The target is large ribosomal subunit protein bL25, from Pseudomonadota.

Target sequence: MSYELIAAKRVDLGTGASRRLRRAGKLPAVVYGAGKDAVSLELDHNTLYHAVKHADFHTSVLELVIDGQKEQVKVAAFQMHPYKQQVLHIDFARV

Starting antibody Fv, numbered sequentially along each chain: VH: EVQLLESGGGLVQPGGSLRLSCAASGFTSNVITDSWVRQAPGKGLEWVSAIHLALRDIYYADSVKGRFTISRDNSKNTLYLQMNSLRAEDTAVYYCVKESLIRGEPVAVPADSWGRGTTVTVSS VL: QSVLTQPPSVSEAPGQRVTIACSGSSSNIELMPISWYQQLPGKAPTLLIYYNNKRPSGVSDRFSGSKSGTSASLAISGLQSEDEADYYCAAGGFIGGGGVFGGGTKVTVL

Predicted starting complex, target first:
Amino acid sequence: MSYELIAAKRVDLGTGASRRLRRAGKLPAVVYGAGKDAVSLELDHNTLYHAVKHADFHTSVLELVIDGQKEQVKVAAFQMHPYKQQVLHIDFARV
Amino acid sequence: EVQLLESGGGLVQPGGSLRLSCAASGFTSNVITDSWVRQAPGKGLEWVSAIHLALRDIYYADSVKGRFTISRDNSKNTLYLQMNSLRAEDTAVYYCVKESLIRGEPVAVPADSWGRGTTVTVSS
Amino acid sequence: QSVLTQPPSVSEAPGQRVTIACSGSSSNIELMPISWYQQLPGKAPTLLIYYNNKRPSGVSDRFSGSKSGTSASLAISGLQSEDEADYYCAAGGFIGGGGVFGGGTKVTVL
Repeated sequence: MSYELIAAKRVDLGTGASRRLRRAGKLPAVVYGAGKDAVSLELDHNTLYHAVKHADFHTSVLELVIDGQKEQVKVAAFQMHPYKQQVLHIDFARV
Repeated sequence: EVQLLESGGGLVQPGGSLRLSCAASGFTSNVITDSWVRQAPGKGLEWVSAIHLALRDIYYADSVKGRFTISRDNSKNTLYLQMNSLRAEDTAVYYCVKESLIRGEPVAVPADSWGRGTTVTVSS
Repeated sequence: QSVLTQPPSVSEAPGQRVTIACSGSSSNIELMPISWYQQLPGKAPTLLIYYNNKRPSGVSDRFSGSKSGTSASLAISGLQSEDEADYYCAAGGFIGGGGVFGGGTKVTVL
């Protein structure tokens, strides 16, 4: 499958900001690598949760659309809540 | 190539406090997450606390919330764990652990560096 | 421990293959990457396998990992006396609010 993920840049960081995002149905994320600075992001949680259920999501090159600009990325890391159907965060590496 | 050295362990009475430190040397610019993991005598590994450096998110295990505080001094490349209101069940070897990016590998390497550990004993 | 279950011990003769099971009790484990750690007696753990089946540089290809659904397995082929250690699986690529360790498996070389 091909995957396109819509993201927006964050300005507020840290545990409190991340909790507010999760309460709003979003999740914190970051993109890094390829010699560029890390960019902190937010994504829609349920869209991402549906995508991570597919095994090929974890091995595919993804299109990450950040405020309308596309980047090619792969999953670098992510964390699930051990019991809840909740992604806590996801990290992307630029390809 | 990252070298991690924990310190600050010792013998303390219940209700006491200790501050653990983890000094990092070598190449640390690729670290994503700083963590503390502990191991009680004869027991398995237990995650304690972590900082995701880019998100600035801090996480604690339920067993230590409100008693332990993780922090980092970036200028000294040092990770800290302030442990207050210590209990007998906090007795363990405490390890400093890092998750890092490695050149040529898009997937971050979890716990690719471990320190030697520092021992905390909480005893009456 | 409650989320990831490992047998407490396994043993095999030198040169043989041993497998260590890591069974998840939650459907979330199916979605989480698995890592494996070796802890030699008196030493800190070291990483053997990450992201289900990847080996870091310097780890022998005698160690291999696999995952199917909520179950994962570490295999050690050509078992050697220096492989006597405790082995832990872990779920999640980020230690913290969602990362969990299995209870550990002691490998004995007969």

Every structure and outcome here is a computed prediction, and no binding has been measured.

## Mutant 1

Q: Do heavy L55Y and light F94S undermine what the starting design already does well?

A: Yes, they undermine predicted binding. In CDR-H2, heavy L55 lies against target P28, A29 and H89 and makes a backbone hydrogen bond with target G14. Tyrosine keeps that bond and adds one to target H89, but trades P28 and A29 for V30. Light position 94 only grazes the target either way. A poorly fitting tyrosine is the likelier cause, though the edits come together.

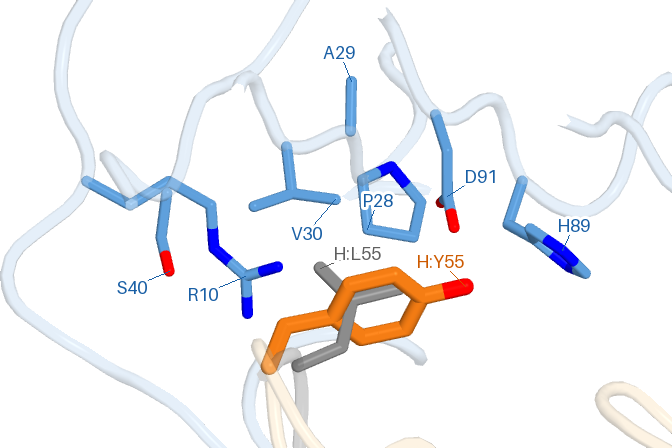
Heavy L55Y near target P28, A29, V30 and H89, with the old side chain gray, the new one orange and target residues blue. These views use one predicted model apiece and draw its polar contacts as dashes; some don't hold up in repeat predictions, and the text doesn't count them.

## Mutant 2

Q: Does light S27A with light Y51Q retain, exceed or fall short of the running best's binding?

A: It is predicted to retain it. Light position 27 makes no lasting contact before or after. Light Y51, in CDR-L2, only brushes target H58, V75 and F78, so glutamine apparently gives up little. Ties are not carried forward.

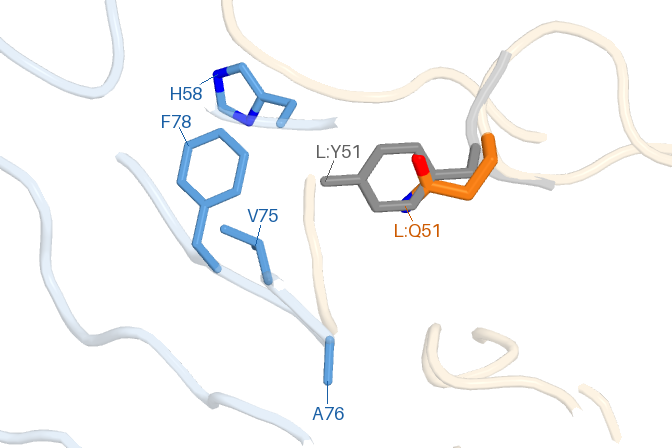
Light Y51Q with target H58, V75 and F78.

## Mutant 3

Q: Would you expect light I95V to bind more tightly or more loosely than the running best?

A: Neither; it is predicted to bind about as well. This CDR-L3 isoleucine skims target Q79, and the smaller valine skims Q79 and H89.

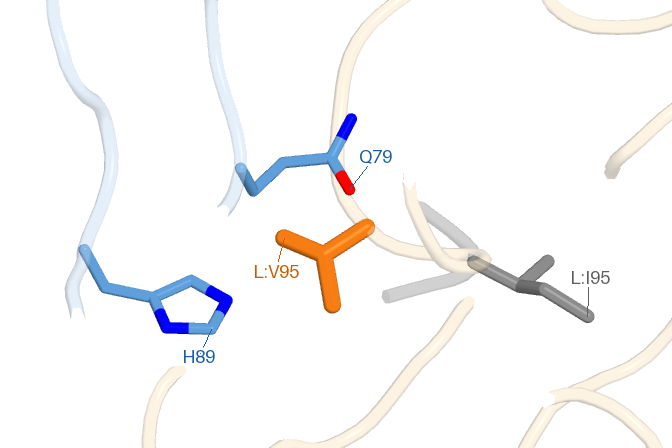
Light I95V with target Q79 and H89.

## Mutant 4

Q: In the computational model, does light G92V tighten or loosen the complex?

A: Neither; modelled binding is about the same. A faint contact with target Q79 gives way to one with F78. CDR-L3 seems to have room for a side chain here.

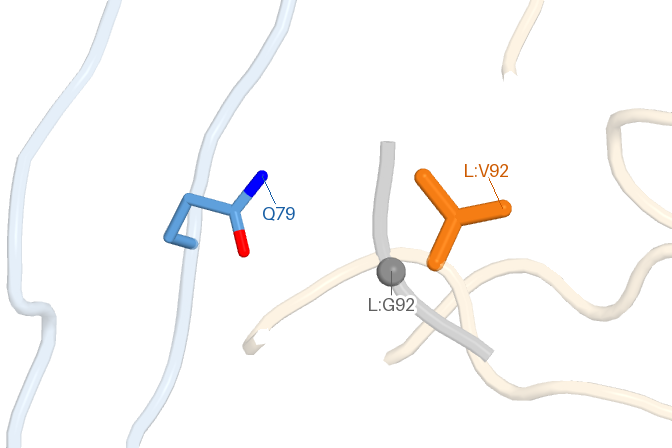
Light G92V with target Q79.

## Mutant 5

Q: Does light N28G compromise recognition of the target?

A: No, predicted recognition is essentially unaffected. Light N28, in CDR-L1, hydrogen-bonds to the backbone of target H81 and K84 and rests on P82, whereas glycine merely brushes that loop. Exposed hydrogen bonds compete with water, which may explain why these are dispensable.

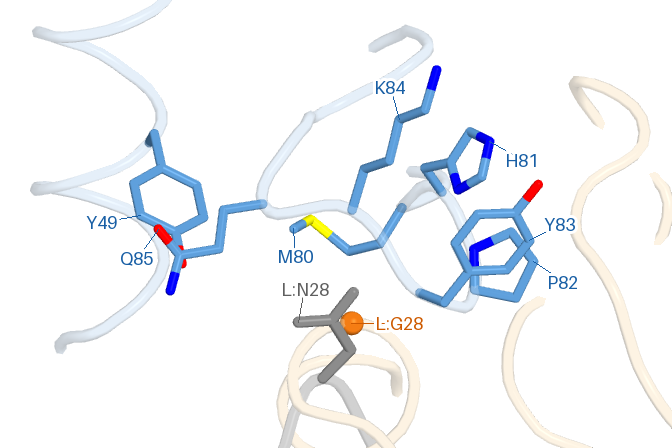
Light N28G with target H81, P82 and K84.

## Mutant 6

Q: Is binding lost with light G92N?

A: No, predicted binding improves, and this becomes the running best. Like valine, asparagine exchanges a faint contact with target Q79 for one with F78, so these contacts do not explain the gain. In several later models, light N92 meets target Q79 and hydrogen-bonds to the backbone of target M80, a possible advantage of its amide.

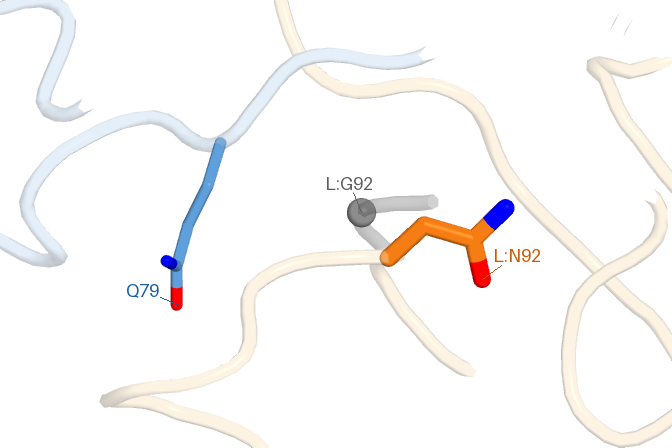
Light G92N with target Q79.

## Mutant 7

Q: Do heavy V31T and heavy A54I undermine what the running best does well?

A: No, predicted binding keeps pace. Heavy position 31 still makes no lasting contact. Heavy A54 touches target V30, and isoleucine extends to target Y32 and A38, while light I95 settles against target Q79. The wider contact brings the pair no net benefit.

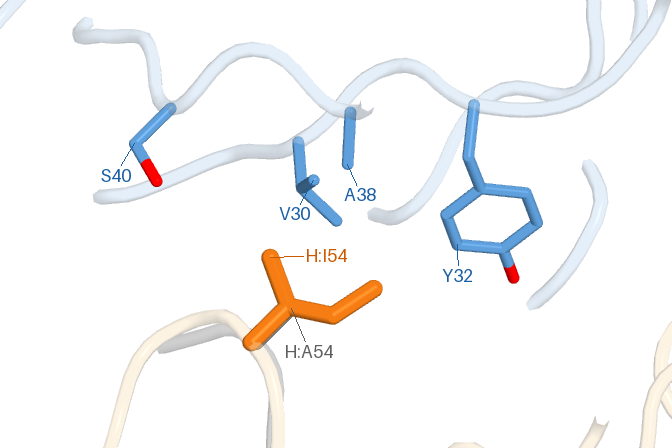
Heavy A54I with target V30, Y32 and A38.

## Mutant 8

Q: Does heavy L55V with light N28L retain, exceed or fall short of the running best's binding?

A: It falls short in the prediction. The shorter heavy V55 loses the backbone bond to target G14 and leaves A29 and H89, sitting against V30 and A38. Light L28 loses asparagine's bonds to target H81 and K84. The binder shifts, and heavy H52 no longer rests on target D91, nor heavy R56 on target L13. Either edit could be responsible.

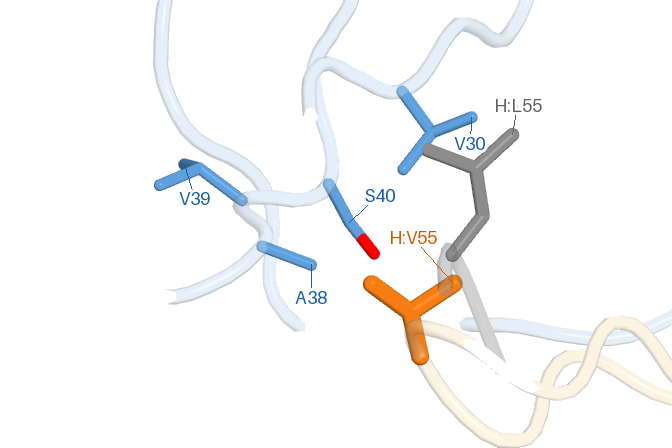
Heavy L55V with target V30 and A38, the old binder overlaid on the new pose.

## Mutant 9

Q: Can you tell me whether light I95L binds more tightly or more loosely than the running best?

A: Neither; computed binding is similar. In the running best, light I95 leans on target L88, whereas leucine only grazes target Q79. Light N92 meanwhile engages target Q79 and M80. As with valine, the exact aliphatic shape seems unimportant.

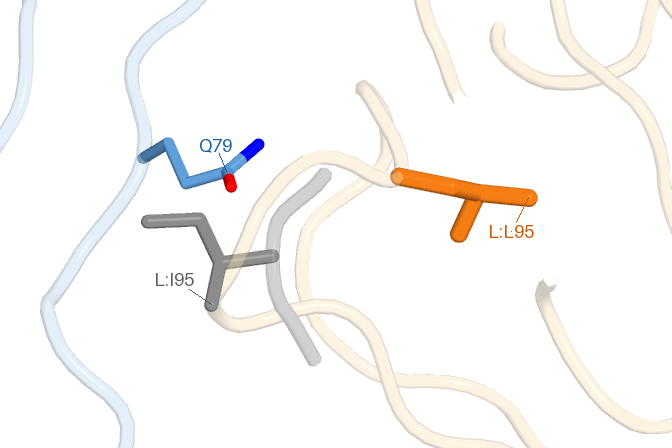
Light I95L with target Q79, the old binder overlaid on the new pose.

## Mutant 10

Q: In the model, does heavy L55R tighten or loosen the complex?

A: It loosens the modelled complex greatly. Arginine gains a hydrogen bond to target H89 and a salt bridge with D91, but loses target A29 and the backbone bond to G14. Nearby, heavy A54 leaves target V30, and heavy D57 loses its salt bridge with target R22. The long, charged side chain appears to disturb CDR-H2 more than its new bonds can repay.

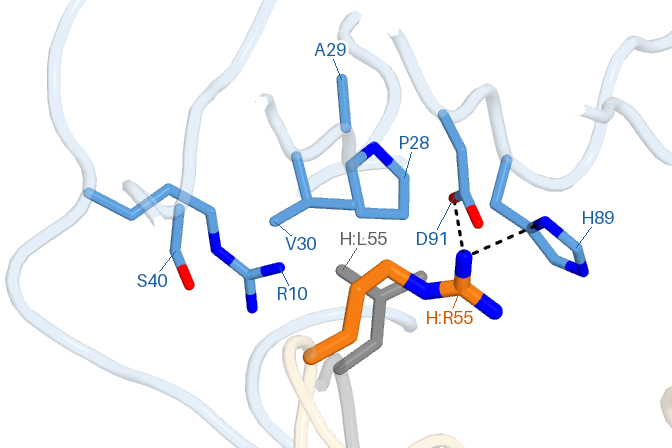
Heavy L55R with target A29, V30, H89 and D91.

## Mutant 11

Q: Do heavy R56F and heavy V107T compromise recognition?

A: Yes, predicted recognition suffers. Phenylalanine lies against target L13, as arginine does. In CDR-H3, heavy V107 skims target V75 and A76, while threonine meets target K74, and neighboring heavy A108 loses its backbone hydrogen bond with target A76. That loss may outweigh gains such as a bond from heavy A54 to target S40, but neither edit is tested alone.

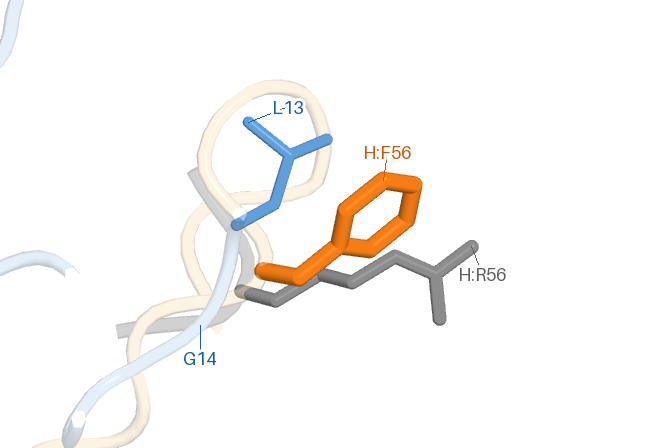
Heavy R56F with target L13 and G14.

## Mutant 12

Q: Is binding lost with heavy I32L and heavy D57E?

A: Yes, predicted binding declines. Leucine in CDR-H1 still touches target Y32. Glutamate keeps the hydrogen bond to target S18 and the salt bridge with R22, and adds contact with T15. The contacts leave the decline unexplained.

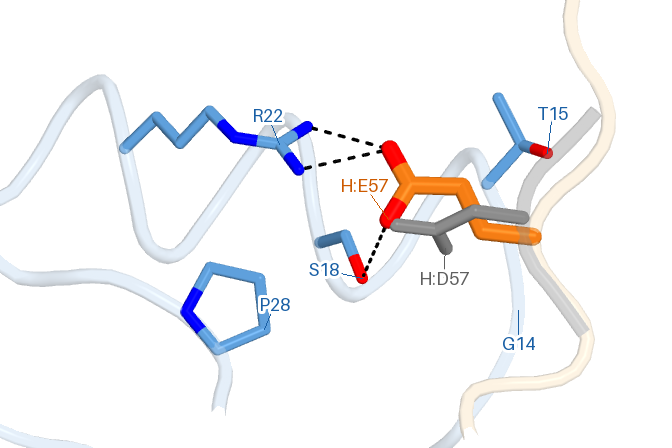
Heavy D57E with target T15, S18 and R22.

## Mutant 13

Q: Does light N28I undermine what the running best does well?

A: Yes, it undermines predicted binding. Isoleucine gives up target Y83 and the bonds to H81 and K84, and light L31 parts from target M80. Glycine sheds the same bonds harmlessly in the starting design, so the trouble is more plausibly hydrophobic bulk disturbing CDR-L1. The mutant containing light N28L also fits that reading.

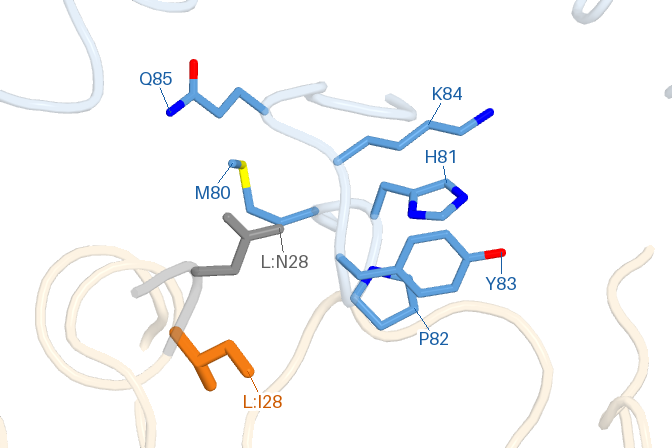
Light N28I with target M80 through Q85.

## Mutant 14

Q: Does light G93L retain, exceed or fall short of the running best's binding?

A: It is predicted to fall short. Both residues only graze target Q79, and heavy D57 and light N92 actually gain hydrogen bonds, so the contacts offer no explanation. Perhaps CDR-L3 needs glycine's small size or backbone freedom here.

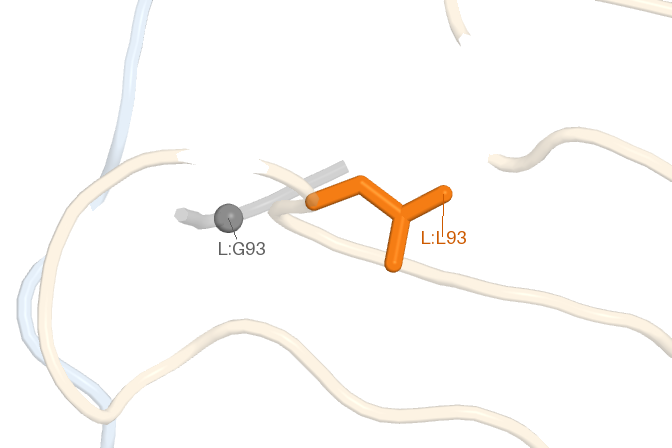
Light G93L, with the old binder overlaid on the new pose.

## Mutant 15

Q: Would you say light F94V binds more tightly or more loosely than the running best?

A: Neither; it is expected to bind about as well. Light F94 rests on target Q79, while valine makes no lasting contact. Either the ring contributes little, or a new hydrogen bond from light S27 to target Q85 compensates.

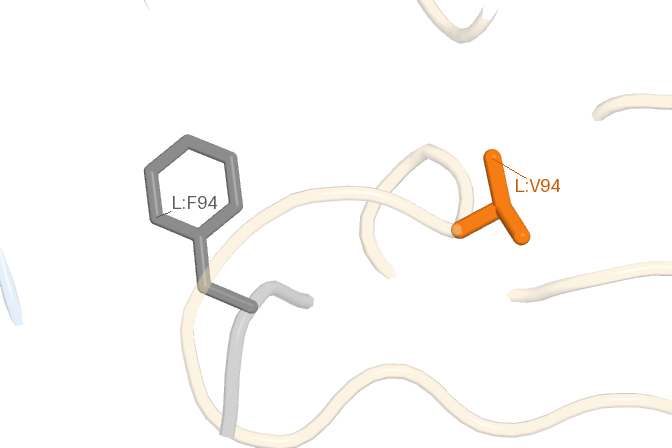
Light F94V, with the old binder overlaid on the new pose.

## Mutant 16

Q: In the model, do heavy A54Y and light M32Y tighten or loosen the complex?

A: They tighten the modelled complex, and both join light G92N in the running best. Heavy Y54 keeps alanine's contact with target V30 and spreads onto target Y32 and A38. Light Y32 keeps methionine's contact with target M80, hydrogen-bonds to its backbone and reaches target F78.

Around them, light L31 replaces light P33 against target F78, light Y51 bonds to the backbone of target H58, and light N28 loses its hydrogen bonds. Broad aromatic rings plausibly suit both hydrophobic patches. Neither edit can take sole credit, and heavy A54I reaches the same residues as heavy A54Y in a mutant that only ties.

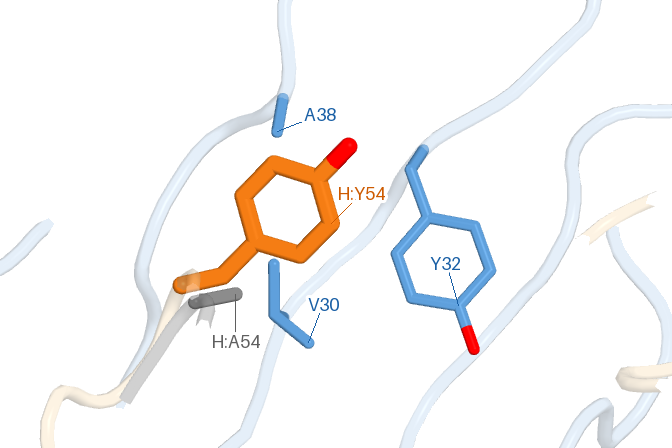
Heavy A54Y with target V30, Y32 and A38.

## Mutant 17

Q: Do heavy I32V and heavy V107L compromise recognition?

A: Yes, predicted recognition is severely compromised. Heavy V32 still meets target Y32. Heavy L107 presses against target A76, which valine only brushes, and the backbone bond from heavy A108 to target A76 disappears. Both mutants that alter heavy V107 lose this bond, suggesting that valine helps align the backbone, although each carries another edit.

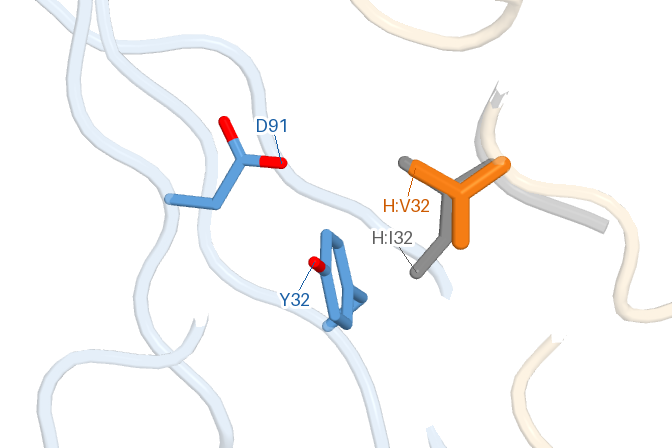
Heavy I32V with target Y32 and D91.

## Mutant 18

Q: Is binding lost with heavy L101A and heavy A108L?

A: Yes, predicted binding declines sharply. Heavy A101 still touches target Y32, though with a much smaller side chain. Heavy L108 keeps the backbone bond to target A76 and adds contact with A77, while heavy L55 leaves target V30. Thinner cover over target Y32 or crowding at heavy position 108 could be the cause.

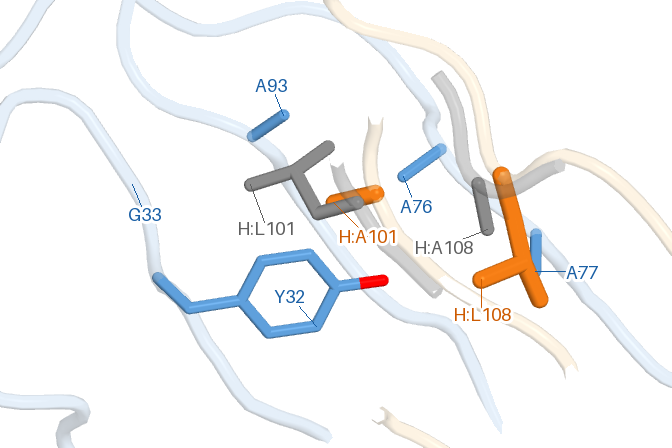
Heavy A108L and L101A with target Y32, A76 and A77.

## What the target wants

The best design is mutant 16, carrying heavy A54Y, light M32Y and light G92N. It is predicted to bind far better than the start, and its interface is modelled with confidence.

Final sequence: VH: EVQLLESGGGLVQPGGSLRLSCAASGFTSNVITDSWVRQAPGKGLEWVSAIHLYLRDIYYADSVKGRFTISRDNSKNTLYLQMNSLRAEDTAVYYCVKESLIRGEPVAVPADSWGRGTTVTVSS VL: QSVLTQPPSVSEAPGQRVTIACSGSSSNIELYPISWYQQLPGKAPTLLIYYNNKRPSGVSDRFSGSKSGTSASLAISGLQSEDEADYYCAANGFIGGGGVFGGGTKVTVL

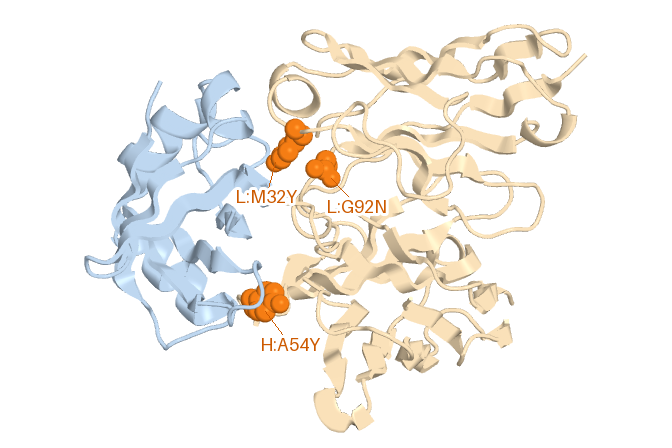
The final complex, with the target pale blue, the binder pale orange and side chains that differ from the start as orange spheres.

The predictions favor a CDR-H2 built around heavy L55, which bonds to the backbone of target G14 and fits against target P28, A29, V30 and H89. Every mutant replacing this leucine fares worse. Beside it, heavy H52 bonds to target D91, and the acidic heavy D57 pairs with target S18 and R22.

They also favor keeping the hydrophobic heavy I32 and L101 over target Y32, and heavy V107 and the small A108 where CDR-H3 bonds to the backbone of target A76, though this evidence comes from paired edits. The predicted gains come from asparagine at light 92 and from tyrosines introduced together at heavy 54 and light 32, covering the target patches around V30 and M80.

Light positions 27, 51, 94 and 95 tolerate the edits tried. The predictions argue against bulky aliphatic residues at light 28 and 93, and against adding side-chain contacts at the cost of the backbone bonds to target G14 and A76.